# Nanobody substitutions against a DUF3783 domain-containing protein

The only tryptophan in the target, a DUF3783 domain-containing protein from Lachnospiraceae, lies in a loop at a site otherwise built largely from helices and strands. Mutants of a nanobody directed at this site were each made from, and compared with, the best design so far, called the incumbent. All structures and binding outcomes were computed, and none was measured.

Target sequence: MEKILLFHGDTETERKVRNVANRLKMNMTSMSDPDPDSLLEDLAQGREVSQDVSANPEASLLLFCGLREKRLDKLLFELRREEVTVEYKAILTPVNRTWTLRHLCLEMQREKAAISRKS

Starting nanobody, numbered sequentially rather than by an antibody scheme: EVQLVESGGGLVQAGGSLGLSCSASGLIYTIPYMGWYRQAPGKQREFVARIYSDGSTDYADTVKGRFTISRDNAKNTVYLQMNSLKPEDTAVYYCSSLSVFIREYWGQGTLVTVSS

Structure prediction before any mutation:
């Protein structure tokens, strides 16, 4: 199932992402305050939705599920064309599907920091 | 941290052949695709070839039939075999990769000069 998960998106970002998802005939779910200790595979299946976790504002994130790579290319093009702005994007994989959302965010932060050091 | 290391550039006469390679190292979770771009002096960087994890490929029209991209999945290495080279193929060739975090990685580039 081709699915797009948006975490911590504002109303305008959600609208833009939904427009792209509708155009490409992909499923889309928006979660404004997910439990960061939820597993990615559970979030992708909609089984674990956190409510009222007292958390700091988190960076916006798109998680792409079940996309073949040429479909991912098309999605990324359309997101850029719609001027979708999110801090992080990631692909759900067999390796990371059992990570928590917290773990995913930490790894993305580590990658971003490593890139900055090479400049 | 992901690093791309290129090799194989150099000087070659028109009609000749040259092979480039690019190895990816570091924290690698599954790289959706790897590819090659090139930039001639005074020109914008342009797409050359791409290979996906399933082995499918895409080529720029200007190189179809002359260039072949291949991948060694076990080594996270991509190769670009360039045949029937022309002076207009002269450029700095860059290896590129897209990470699972949708972040583009680039090598430092390798110069290919095709003399007439």
């Amino acid at each position: 199932m081709e699915k797009i998960l948006l975490f911590h998106g504002d109303t305008e970002t959600e609208r833009k992402v939904r427009n792209v998802a509708n155009r490409l005939k992909m499923n889309m779910t928006s979660m404004s305050d997910p439990d960061p200790d939820s597993l990615l595979e559970d979030l992708a299946q909609g089984r674990e939705v956190s409510q009222d976790v007292s958390a700091n504002p988190e960076a916006s994130l798109l998680l792409f599920c079940g996309l073949r790579e040429k479909r991912l290319d098309k999605l990324l093009f359309e997101l850029r064309r719609e001027e979708v702005t999110v801090e992080y994007k990631a692909i759900l994989t067999p390796v990371n599907r059992t990570w928590t959302l917290r773990h995913l965010c930490l790894e993305m932060q580590r990658e971003k920091a490593a890139i900055s050091r090479k400049s | 941290e992901v690093q791309l290391v290129e090799s194989g550039g150099g000087l070659v006469q028109a009609g000749g052949s040259l092979g480039l390679s690019c190895s990816a190292s570091g924290l690698i979770y599954t790289i959706p695709y790897m590819g090659w771009y090139r930039q001639a002096p005074g020109k914008q960087r342009e797409f050359v070839a791409r290979i996906y994890s399933d082995g499918s490929t895409d080529y720029a029209d200007t190189v179809k039939g002359r260039f072949t991209i291949s991948r060694d999945n076990a080594k996270n290495t991509v190769y670009l075999q360039m045949n029937s080279l022309k002076p207009e193929d002269t450029a700095v060739y860059y290896c590129s990769s897209l990470s699972v975090f949708i972040r583009e990685y680039w090598g430092q580039g390798t110069l290919v000069t095709v003399s007439s």

1. P32→M replaced a CDR1 proline that lay against target E69 and I91. Predicted affinity fell relative to the incumbent. Methionine touched only I91, and binder Y29 traded target W99 for E111. The long side chain may have crowded this position and displaced the loop.

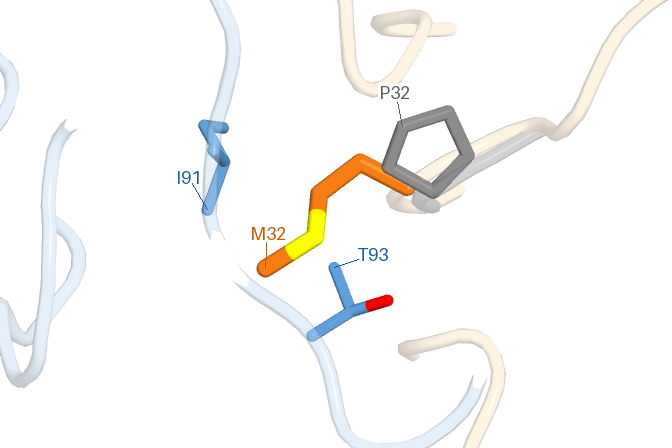
P32→M near target I91 and T93, with the old side chain gray, the new one orange and target residues blue. Only one of the repeated predictions is pictured each time, with dashes for its possible hydrogen bonds; only those that persist from model to model count as bonds in the text.

2. Y29→K replaced a CDR1 tyrosine that rested on target W99 and hydrogen-bonded to target E107. The substitution was a predicted loss for binding. Lysine found no stable partner despite the nearby glutamate, and binder Y52 lost its hydrogen bond to target D73. A flexible charged chain was probably a poor substitute for a ring against tryptophan.

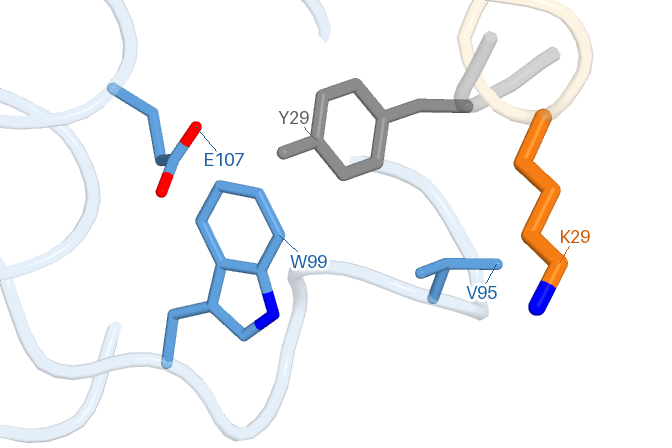
Y29→K with target V95, W99 and E107.

3. Y52→F + I102→F altered two loops. In CDR2, Y52 had contacted target E69 and K70 and hydrogen-bonded to D73; in CDR3, I102 had nestled among target F64, L76, K89 and I91. The pair was predicted to impair binding severely, and no reliable complex emerged. The missing hydroxyl, the extra bulk at 102, or both could have been responsible.

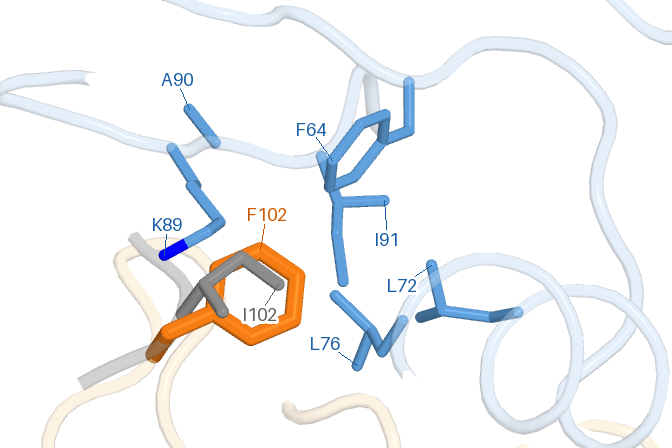
I102→F with target F64, L72, L76, K89, A90 and I91.

4. Y33→T shortened a CDR1 residue that hydrogen-bonded to target D73. With this substitution, predicted binding improved, and the mutant became the incumbent. Threonine formed both a side-chain and a backbone hydrogen bond to target E69, although binder Y29 lost its bond to target E107. Binder D54 also no longer sat close to E69, so the gain plausibly combined new hydrogen bonds with less repulsion between carboxylates.

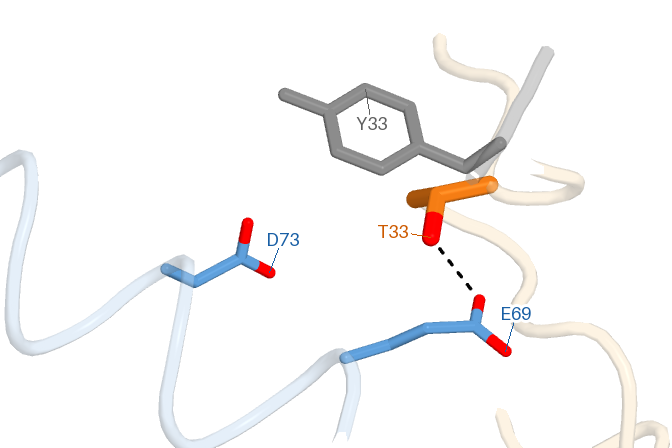
Y33→T with target E69 and D73.

5. I102→L moved a branch in the CDR3 side chain seated against target F64, L76, K89 and I91. The computed outlook for binding was negative. Leucine kept three of those partners but exchanged L76 for L72, while binder I31 and V100 gained packing against target I91. This largely hydrophobic pocket apparently distinguished shape, since the two side chains are equal in size.

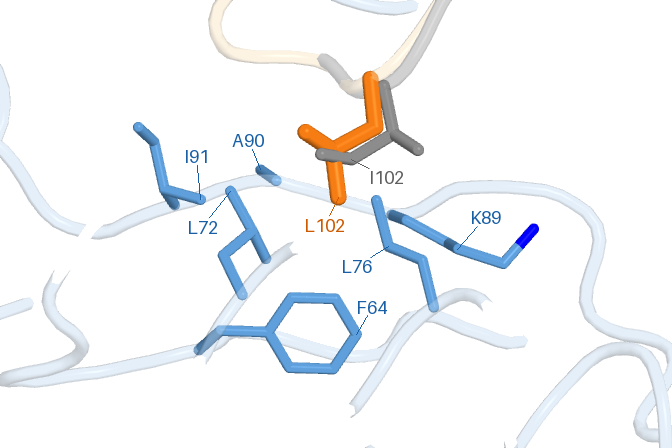
I102→L with target F64, L72, L76, K89, A90 and I91.

6. F101→L removed a CDR3 ring that lay against target W99 and the helical residues L104, E107, M108 and E111. The predicted effect on affinity was strongly detrimental, and the mutant could not be placed on the target with confidence. Leucine, though hydrophobic, probably could not cover the surface spanned by the flat ring.

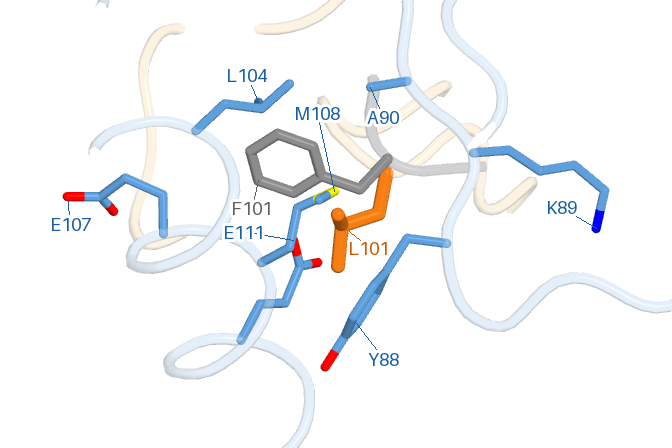
F101→L with target Y88, K89, A90, L104, E107, M108 and E111.

7. R103→G deleted a CDR3 side chain that ran along target E111, K112 and I115 and formed a salt bridge with E111. Predicted affinity dropped far below that of the incumbent, with no dependable binding geometry. Glycine offers neither charge nor side-chain packing and makes a loop more flexible, and any of these could have contributed.

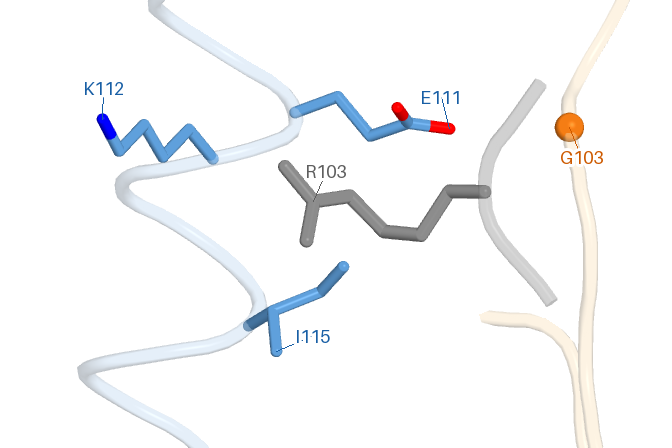
R103→G with target E111, K112 and I115.

8. P32→V + E104→S changed a CDR1 proline that now only grazed target E69 and a CDR3 glutamate with no lasting target contact. Together they were a large predicted loss for binding. Valine met target I91 and T93, and serine found no partner. Binder T33 lost its side-chain hydrogen bond to target E69, and binder R50 its salt bridge to target D73. Valine may have displaced CDR1, but the two substitutions were not separated.

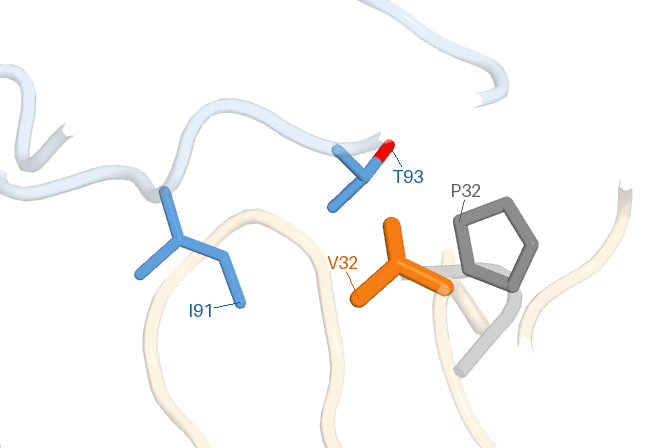
P32→V with target I91 and T93.

9. S56→M replaced a CDR2 serine that hydrogen-bonded to target K70. It was predicted to impair binding greatly, and the modelled complex was unreliable. Methionine lacks a hydroxyl and is considerably longer, which probably suited this polar contact poorly.

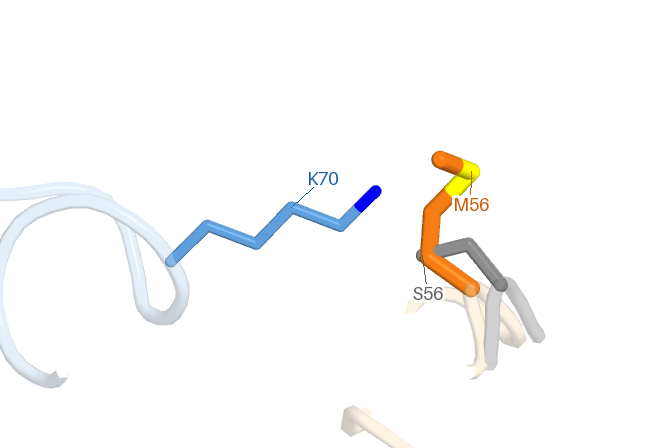
S56→M with target K70.

10. S99→G removed a CDR3 hydroxyl that hydrogen-bonded to target E111. With glycine, predicted binding weakened sharply, and no convincing arrangement of the two proteins was found. Losing the bond and loosening the backbone may both have unsettled the neighboring binder residues 100 to 103.

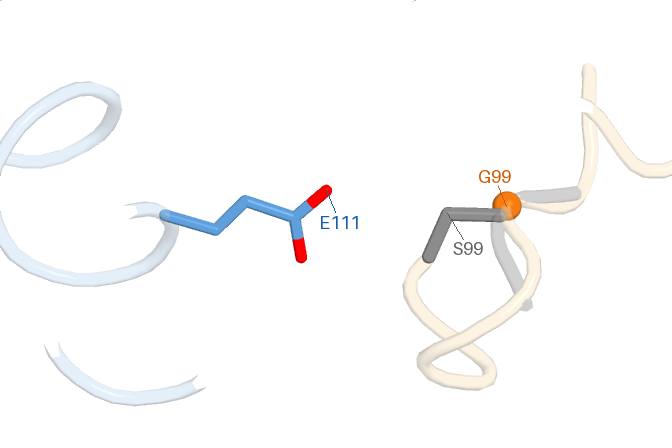
S99→G with target E111.

11. S56→Y placed an aromatic residue at the CDR2 serine bonded to target K70. The computed binding outlook was strongly negative, again without a trustworthy complex. Tyrosine has a hydroxyl but holds it far from the backbone. Taken with the methionine mutant, this suggested that the position needed a short side chain.

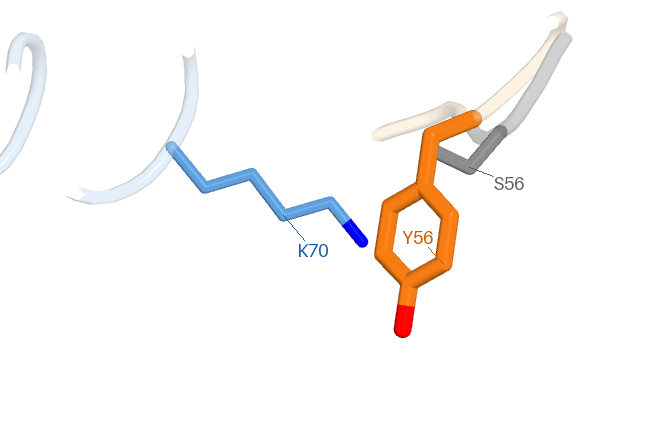
S56→Y with target K70.

12. S53→D added charge at a CDR2 serine whose backbone and side chain both hydrogen-bonded to target E69. The expected effect on affinity was highly detrimental. Aspartate lay against target P94 instead, binder T33 lost its side-chain bond to E69, and binder R50 switched its salt bridge from target D73 to E69. Repulsion from E69 was one plausible cause, and greater size was another.

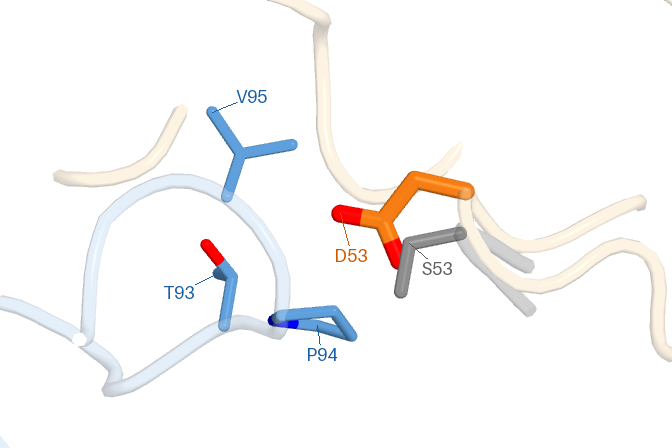
S53→D with target T93, P94 and V95.

13. V100→T + E104→R altered two CDR3 positions. V100 had made a backbone-to-backbone hydrogen bond with the target strand at I91 and touched T93, whereas E104 had no persistent partner. Predicted affinity rose, and the double mutant became the incumbent. Threonine, similar in shape to valine, kept both interactions, and arginine made no stable contact, so the contacts did not explain the gain. The charge reversal may have suited the site's glutamates, but neither substitution was tested alone.

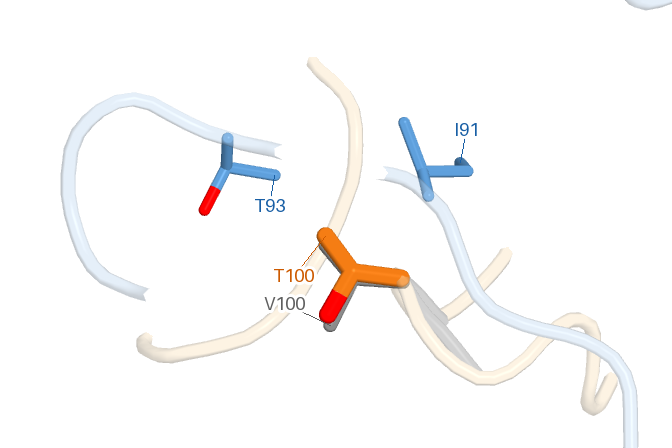
V100→T with target I91 and T93.

14. S99→T added a methyl group to the CDR3 serine bonded to target E111. This was a major predicted loss for binding. Threonine only brushed target I91 and E111, and the hydrogen bond disappeared, as did those from the backbone of binder T33 to target E69 and from binder S56 to target K70. With glycine also disfavored, the position seemed to require an unbranched hydroxyl side chain.

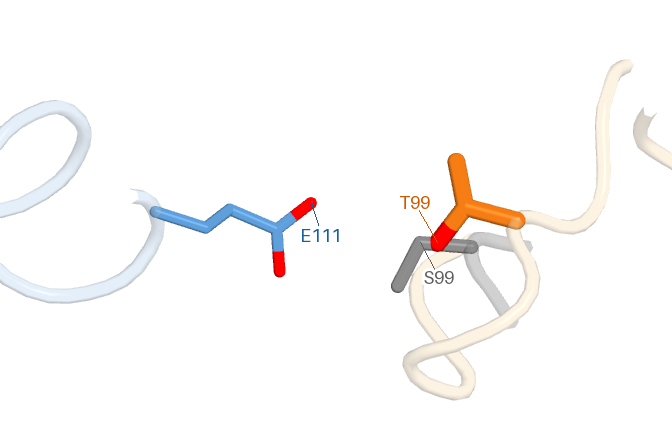
S99→T with target E111.

15. S53→L put a hydrophobic residue at the CDR2 serine that hydrogen-bonded to target E69. It was predicted to impair binding heavily. The nanobody shifted, leucine rested on target P94, and binder T33 lost both bonds to target E69, which paired with binder R50 instead. Because neutral leucine fared poorly as aspartate had, added bulk or the missing hydroxyl was a likelier shared cause than charge.

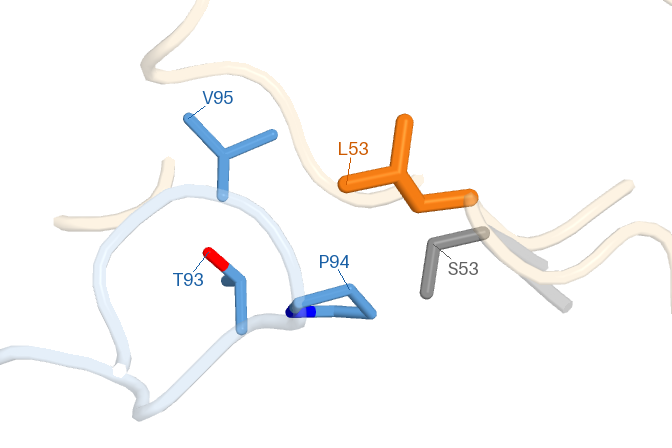
S53→L with target T93, P94 and V95.

16. P32→A replaced the CDR1 proline, which in this incumbent lay against target E69. With alanine, predicted binding improved, and the substitution was kept. The nanobody shifted, alanine met target I91, and binder Y29 regained its hydrogen bond to target E107. Binder T33 lost its backbone bond to target E69, and binder R50 its salt bridge to target D73. Methionine and valine had also reached I91 in earlier backgrounds, so the advantage probably lay in alanine's small size.

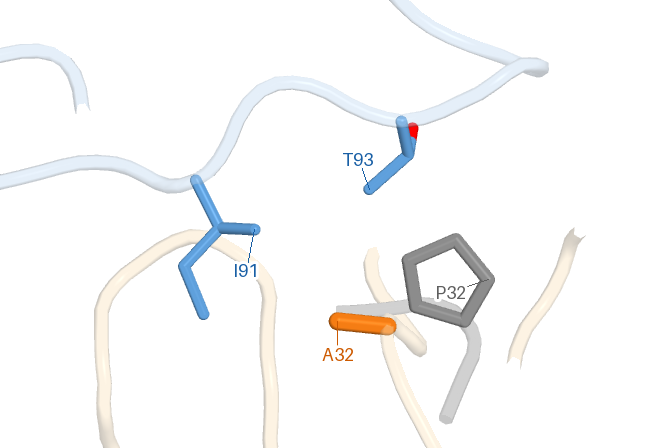
P32→A with target I91 and T93.

The best design carried P32→A + Y33→T + V100→T + E104→R. Its interface was modelled with confidence, and its predicted binding was far better than that of the starting nanobody.

Final sequence: EVQLVESGGGLVQAGGSLGLSCSASGLIYTIATMGWYRQAPGKQREFVARIYSDGSTDYADTVKGRFTISRDNAKNTVYLQMNSLKPEDTAVYYCSSLSTFIRRYWGQGTLVTVSS

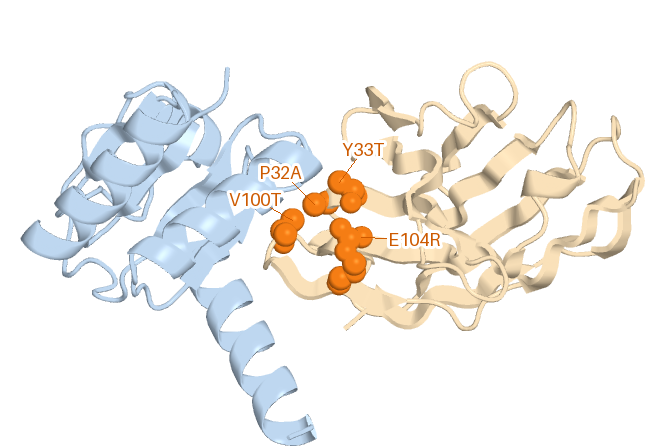
The final complex, with the target pale blue, the binder pale orange and side chains that differ from the start as orange spheres.

The predictions favored an interface carried by CDR3. Binder position 100 paired its backbone with target I91, isoleucine at 102 fitted among target F64, L76, K89 and I91, and phenylalanine at 101 covered target E107, M108 and E111. Arginine was preferred to glycine at 103, where it finally lay against target I115. In CDR1, the models favored tyrosine at 29 against target W99 and alanine at 32 against target I91.

Target E69 was best served by hydrogen-bond donors and positive charge: in the final model it bonded to binder T33 and formed salt bridges with binder R50 and R104. Target R68 engaged binder Y52, S56, T57 and D58. Serine was favored at binder positions 53, 56 and 99, although only S56 still hydrogen-bonded to the target after the last shift.

The predictions argued against enlarging those serines, placing glycine at 99 or 103, using lysine at 29 or methionine at 32, and treating leucine as interchangeable with F101 or I102.